A tryptophan sits on a helix of the target, a DUF6933 domain-containing protein from Desulfovibrionaceae, with a histidine, a tyrosine and an aspartate along the same stretch. An 81-residue minibinder is modelled against this surface. Every structure and binding outcome here is computed rather than measured.

Target sequence: MPYIGCTKKLLNELKVNDCAEQSDFRGLRGWHGNTFRLYRSKAVLLVNDQTRFAIFIPRLVKKDFSNFDPIFRDRFKEALEWTNADAGLVAKALLQCGGCTYGKTHNRSVLGTMNDMKQAIEHILWYKFDRLPKTPEEIRYVTMHLNKTPYQGKDLNKYVFAAVNMRQMLTEL

Starting binder: MSEIERRFRRRFRERLEEIDEVYEEAMRIKREKGLEAALKYAFRVLYEEISAASYKGFPYVKYLITGDEGDLKKFEEVLRF

Folding the sequences together gives this model.
Amino acid sequence: MPYIGCTKKLLNELKVNDCAEQSDFRGLRGWHGNTFRLYRSKAVLLVNDQTRFAIFIPRLVKKDFSNFDPIFRDRFKEALEWTNADAGLVAKALLQCGGCTYGKTHNRSVLGTMNDMKQAIEHILWYKFDRLPKTPEEIRYVTMHLNKTPYQGKDLNKYVFAAVNMRQMLTEL
Amino acid sequence: MSEIERRFRRRFRERLEEIDEVYEEAMRIKREKGLEAALKYAFRVLYEEISAASYKGFPYVKYLITGDEGDLKKFEEVLRF
């Protein structure tokens, strides 16, 4: 079951009163999330703690935050498919995503990555479209840029893309 | 050379030629078409053509193009992490 370490703004949007508590953030259990405005519309960015895999969700309205679990699951499925993960791997991942818990943030490194990704989203939307993305293909364009950002892997001094990290992690579940 | 510039060049030494080329082209565009066009060019190349690791230096390159002290401050924050 995914735990989403939410910024204060995201907790407020989700109307979380009783923050969940968790001690194991490995694999698909650990995520961080924030919310911000893009062109006067609400968006959410979710990042997996271990892999730095990103899910970018634009065009959210207040109602979407009251039922966010299926939105997380659907957008994660879509983001995985954009990496050309095989259907069996996607199904295996989604079996672990039946519902989400929401609590406080706990990882400054992931939050730093999310801030960099938010800035990238803002700049990319500005220079490419100068508006919100209108189609799944345009959302894919932004999201896959985030997931092709190199991060240091297990080997020292080696960077590995978040999309590769996620697929590798899923093979090991 | 300032300490900030020295740290920028040390941290991004593997990309300096590419970054310098982006900066010079951005400044040419700025002179001919204005600041907005220059920044759009620089953002696209830094995010899409130069490795994502170099975009951590992006606030410094933006500062060089804009002269805005806010961008320099953002890069100083990058240097702390």
């Amino acid at each position: 079951m995914p735990y989403i370490g939410c910024t204060k703004k995201l907790l407020n949007e989700l109307k979380v009163n009783d923050c969940a508590e968790q001690s194991d953030f490995r694999g698909l259990r650990g995520w961080h999330g924030n919310t911000f405005r893009l062109y006067r519309s609400k968006a959410v960015l979710l990042v997996n703690d271990q892999t730095r895999f990103a899910i970018f969700i634009p065009r959210l309205v207040k109602k979407d935050f009251s039922n966010f679990d299926p939105i997380f699951r659907d957008r994660f499925k879509e983001a995985l498919e954009w990496t050309n993960a095989d259907a069996g791997l996607v199904a295996k991942a989604l079996l672990q995503c039946g519902g989400c818990t929401y609590g406080k943030t706990h990882n400054r490194s992931v939050l730093g990555t999310m801030n960099d990704m938010k800035q990238a989203i803002e700049h990319i939307l500005w220079y490419k479209f100068d508006r919100l993305p209108k189609t799944p293909e345009e959302i894919r364009y932004v999201t896959m840029h985030l997931n092709k950002t190199p991060y240091q892997g297990k080997d020292l001094n080696k960077y590995v893309f978040a999309a590769v990290n996620m697929r590798q992690m899923l093979t090991e579940l | 050379m300032s300490e900030i510039e020295r740290r920028f060049r040390r941290r991004f030494r593997e990309r300096l030629e590419e970054i310098d080329e982006v900066y010079e082209e951005a400044m040419r565009i700025k002179r001919e078409k204005g600041l907005e066009a220059a920044l759009k060019y620089a953002f696209r190349v830094l995010y899409e053509e130069i490795s994502a690791a170099s975009y951590k230096g992006f606030p410094y390159v933006k500062y060089l193009i804009t002269g805005d002290e806010g961008d320099l401050k953002k890069f100083e924050e990058v240097l702390r992490f």

Each variant makes one substitution in the baseline, the best design so far.

## Glutamate 36

What does E36L do in the binder's third helix? It is predicted to bind much worse. E36 lies against target W126, near the like-charged D130. Leucine removes that charge, yet the variant has no reliable placement, a result the contacts do not explain.

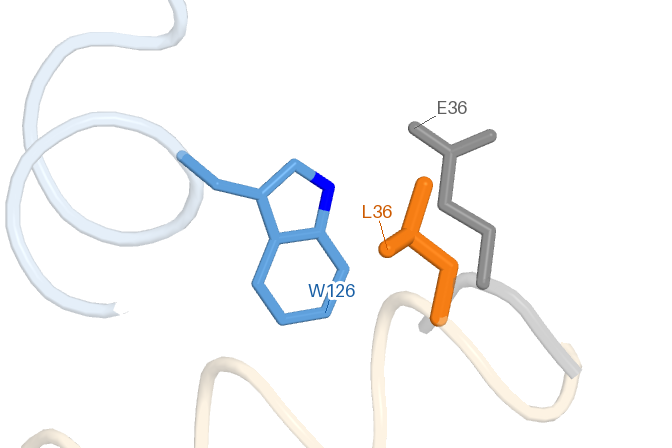
E36L beside target W126, with the old side chain gray, the new one orange and target residues blue. Here and below, any dashes link polar atoms that lie close in one sampled model; some don't hold up in repeat predictions, and the text doesn't count them.

## Glutamate 48

How does E48P fare in the same helix? The modelled interaction gets much weaker. E48 hydrogen-bonds to target Y127 and Y141, while the proline variant finds no dependable pose. Proline cannot make these side-chain bonds and may also distort the helix.

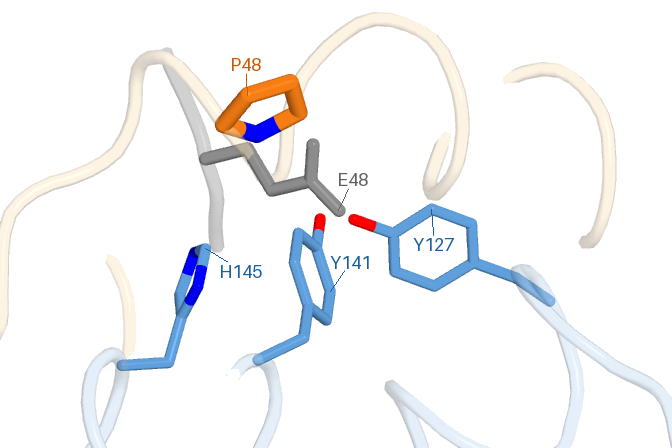
E48P with target Y127, Y141 and H145.

## Lysine 56

What follows from K56S in the fourth helix? It is predicted to weaken binding. K56 forms a salt bridge with target D116, which short, neutral serine cannot replace. That loss may be why the binder's placement becomes uncertain.

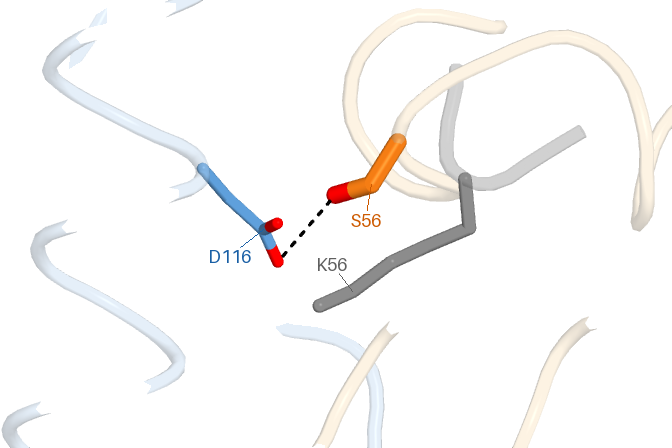
K56S beside target D116.

## Phenylalanine 43

What happens with F43A in the third helix? The modelled interaction gets stronger, and this becomes the baseline. Phenylalanine rests against target H123, W126 and Y127. Alanine keeps only Y127, and binder E36 also leaves W126. Perhaps the bulky ring keeps the helix from settling comfortably.

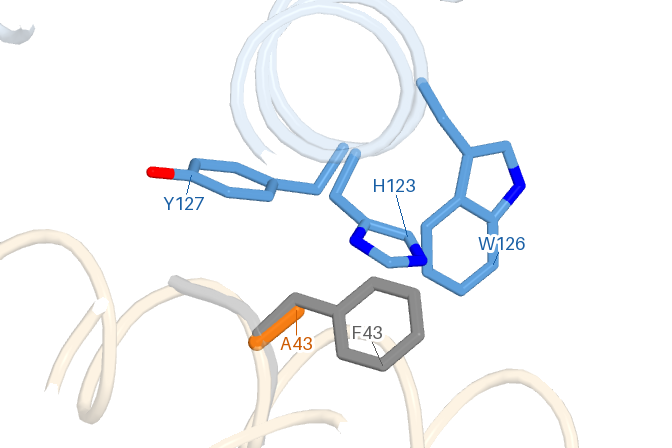
F43A with target H123, W126 and Y127.

## Glutamate 14

Does reversing a loop charge with E14K matter? Predicted binding is essentially unchanged, so the baseline stays. E14 has no lasting target contact. Lysine adds a hydrogen bond to target N157, while binder Y47 loses its packing against target Y127.

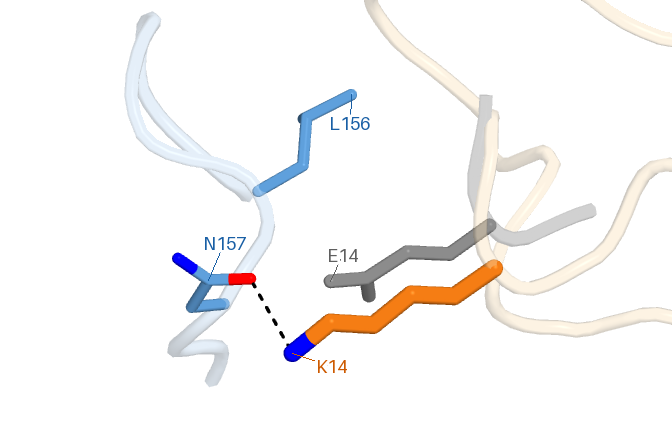
E14K near target L156 and N157.

## Tyrosine 55

How does the loop substitution Y55L turn out? It is predicted to bind much more tightly and is carried forward. In the baseline, tyrosine only grazes target D116 and T149. Leucine nestles against both, plus M117 and A120, suggesting that a compact hydrophobic side chain fits better. Binder E48 also gains target H145 and binder V78 gains D116, though binder Y47 leaves Y127.

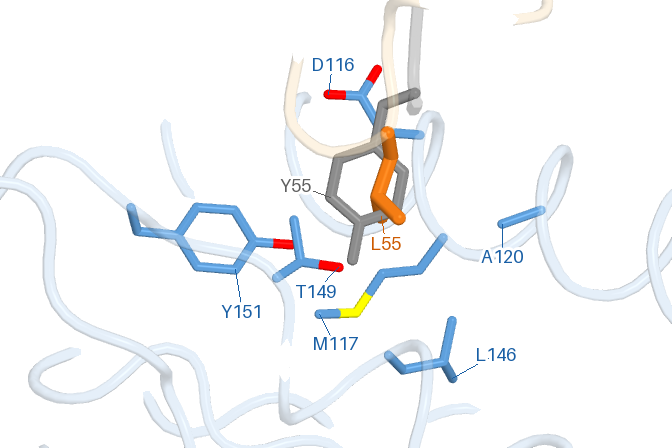
Y55L among target D116, M117, A120, L146, T149 and Y151.

## Glutamate 48 again

What about E48L? It is predicted to destabilize the complex greatly. Glutamate's hydrogen bonds to target Y127 and Y141 and its packing against Y127 and H145 give way to an uncertain pose. Leucine suits helices, so the missing hydrogen bonds are a likely cause shared with proline.

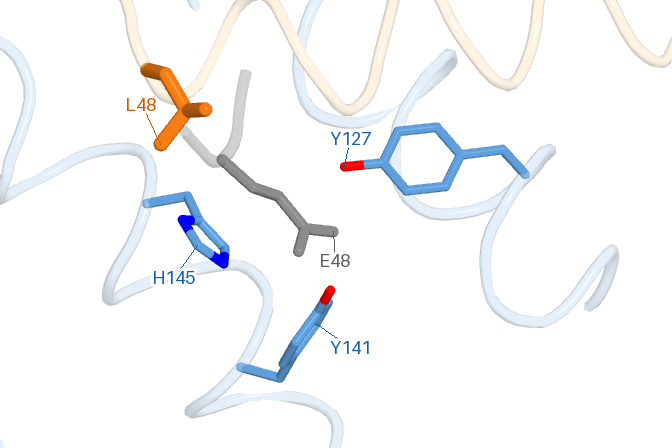
E48L laid onto the earlier design's pose, with target Y127, Y141 and H145.

## Phenylalanine 81

What does F81H do at the binder's tail? The modelled interaction stays about level, and F81 remains. Phenylalanine lies against target R108 and G112. Histidine keeps G112 and hydrogen-bonds to its backbone and to target D116, but gives up R108. The gains and loss may cancel.

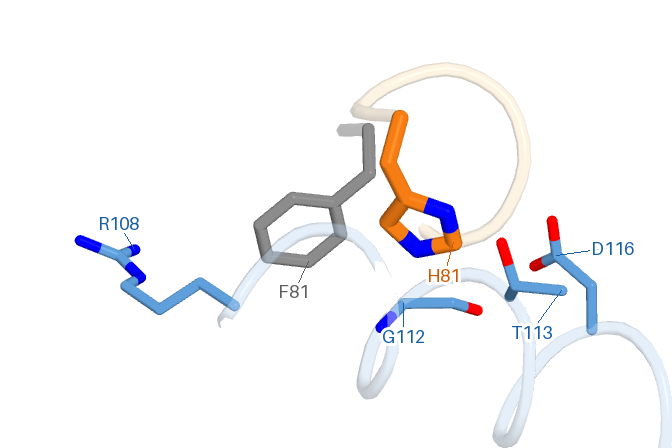
F81H with target R108, G112, T113 and D116.

## Glutamate 77

How does E77N in the fifth helix compare? Binding is predicted to be much weaker. E77 only brushes target N115 and Q119, asparagine holds no stable contact, and binder V78 loses target D116. Asparagine's poorer fit in helices may contribute, since the direct contacts explain little.

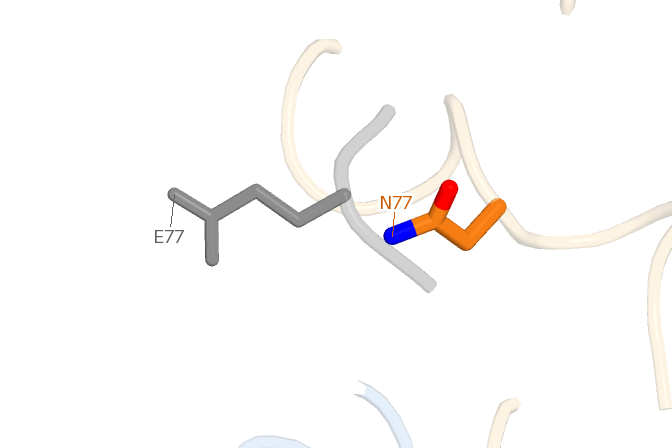
E77N with the old binder laid onto the new pose, and no target residue close enough to draw.

## Lysine 62

What comes of K62H in the fourth helix? This variant is predicted to bind far worse. Lysine skims target H123, while histidine makes no persistent contact. Binder K56 gains packing against target D116, but binder V78 loses D116 and F81 loses target G112, suggesting an indirect effect on the binder's tail.

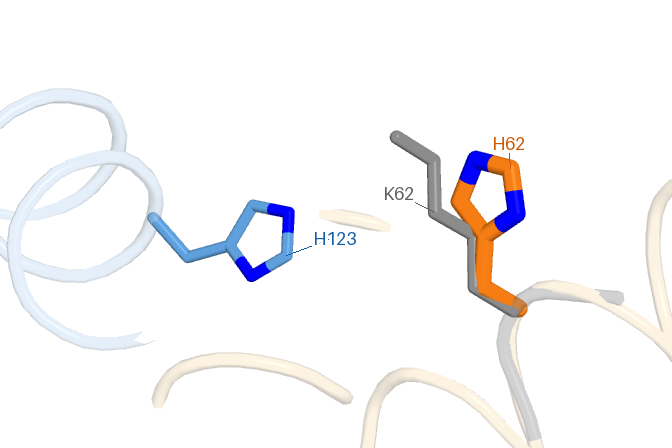
K62H near target H123.

## Tyrosine 47

What does Y47L bring to the third helix? It is predicted to bind more weakly. Tyrosine contacts target A120, H123 and I124 and hydrogen-bonds to H123. Leucine keeps A120 and I124, trading H123 for Y127 and H145. The binder shifts: its K40 gains a salt bridge to target D130, but its L55 leaves target D116 and T149. Tyrosine probably helps set the binder's position.

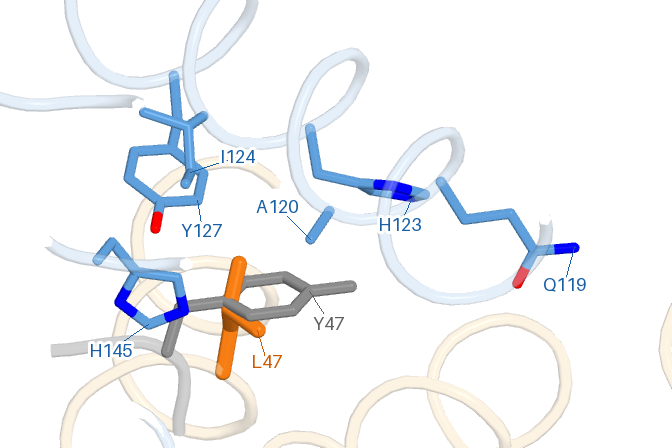
Y47L among target Q119, A120, H123, I124, Y127 and H145.

## Lysine 56 again

How does K56R, which keeps the charge, perform? The modelled interaction gets weaker. Arginine retains the salt bridge to target D116 and adds packing there, but binder F81 loses target G112. Charge alone seems insufficient, and the broader tip may fit less well.

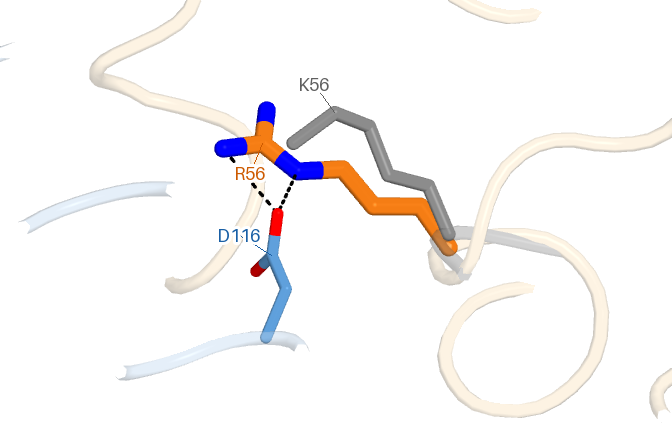
K56R beside target D116.

## Serine 51

What is the effect of S51K in the third helix? It is predicted to weaken binding sharply. Serine lightly touches target P150, and lysine merely grazes K148, T149 and P150. The binder moves, and its E48, V78 and F81 lose target H145, D116 and G112, respectively. A long, positive side chain may be hard to accommodate here.

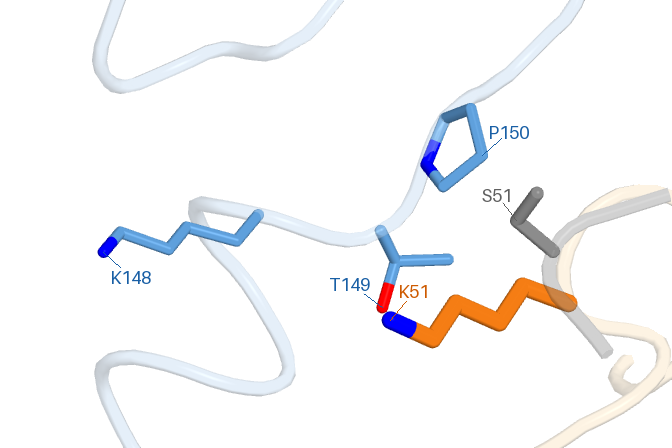
S51K near target K148, T149 and P150.

## Lysine 56 once more

Where does K56M lead? The modelled interaction becomes much weaker. Methionine loses the salt bridge to target D116 and finds no lasting partner. New packing of binder R11 with target Q152 and binder Y47 with target Y127 does not compensate. Together, the substitutions at 56 suggest that both charge and shape matter.

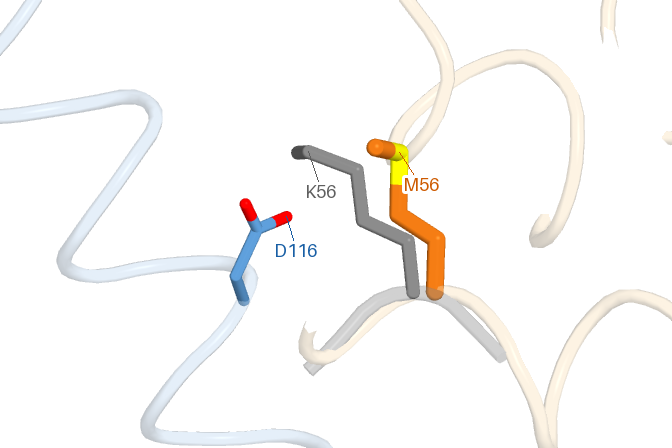
K56M beside target D116.

## Arginine 44

How does R44M fare in the third helix? It is predicted to bind worse. Both side chains lie against target Y127, and binder K56 even gains packing with target D116, so the contacts leave this unexplained. Arginine's charge may favor the aromatic neighbor.

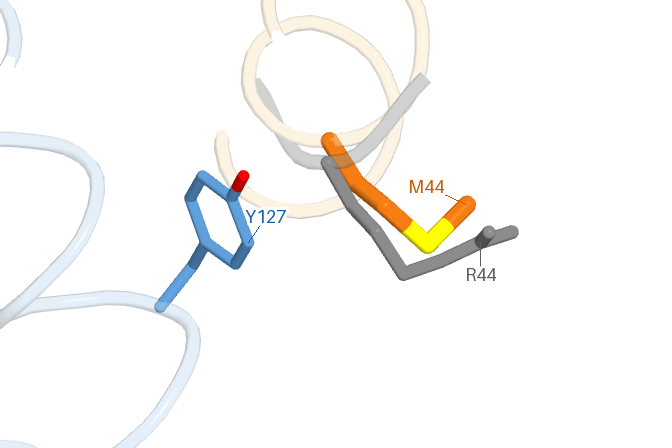
R44M beside target Y127.

## Phenylalanine 81 again

What does adding a hydroxyl with F81Y do? It is predicted to stabilize the complex and becomes the baseline. Tyrosine keeps phenylalanine's contacts with target R108 and G112, and binder K56 gains packing against target D116. No new hydrogen bond appears, so a subtle improvement in fit is only a possible explanation.

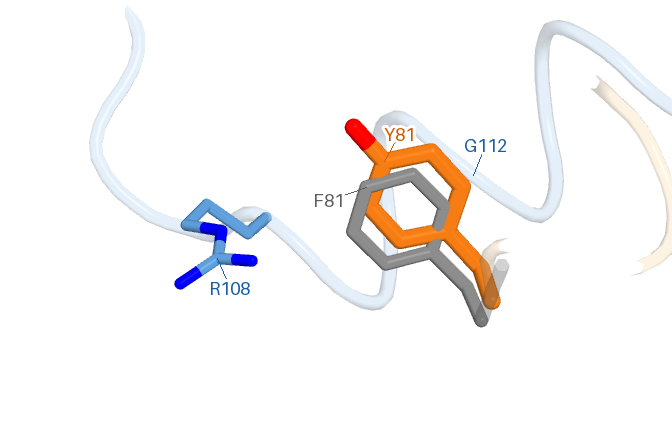
F81Y with target R108 and G112.

## What this target wants

The best design overall carries F43A+Y55L+F81Y. It has a confidently modelled interface and is predicted to bind much more tightly than the start.

Final binder: MSEIERRFRRRFRERLEEIDEVYEEAMRIKREKGLEAALKYAARVLYEEISAASLKGFPYVKYLITGDEGDLKKFEEVLRY

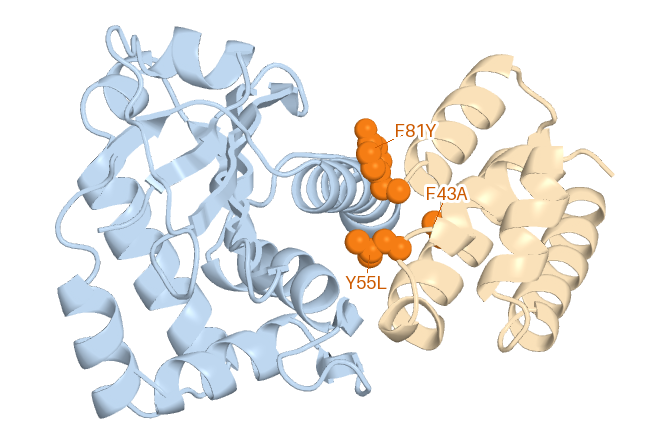
The final complex, with the target pale blue, the binder pale orange and side chains that differ from the start as orange spheres.

The predictions favor a binder helix lying across target H123, W126 and Y127. Binder L39 and K40 cover W126 and F58 meets H123, while small alanine at 43 and arginine at 44 face Y127. Two polar anchors are preferred: tyrosine at 47, bonding to target H123, and glutamate at 48, bonding to target Y127 and Y141.

Around target D116, the models favor compact, hydrophobic leucine at binder position 55 and lysine specifically at 56, with V78 packing nearby. At 81, tyrosine is the preferred ring against target R108 and G112.

The predictions argue against large rings at binder positions 43 and 55, lysine at 51, and stripping the polar groups from 44, 47, 48 or 56. They also favor retaining binder E36, K62 and E77, where substitutions are costly even though the original residues have little direct contact in the improved designs.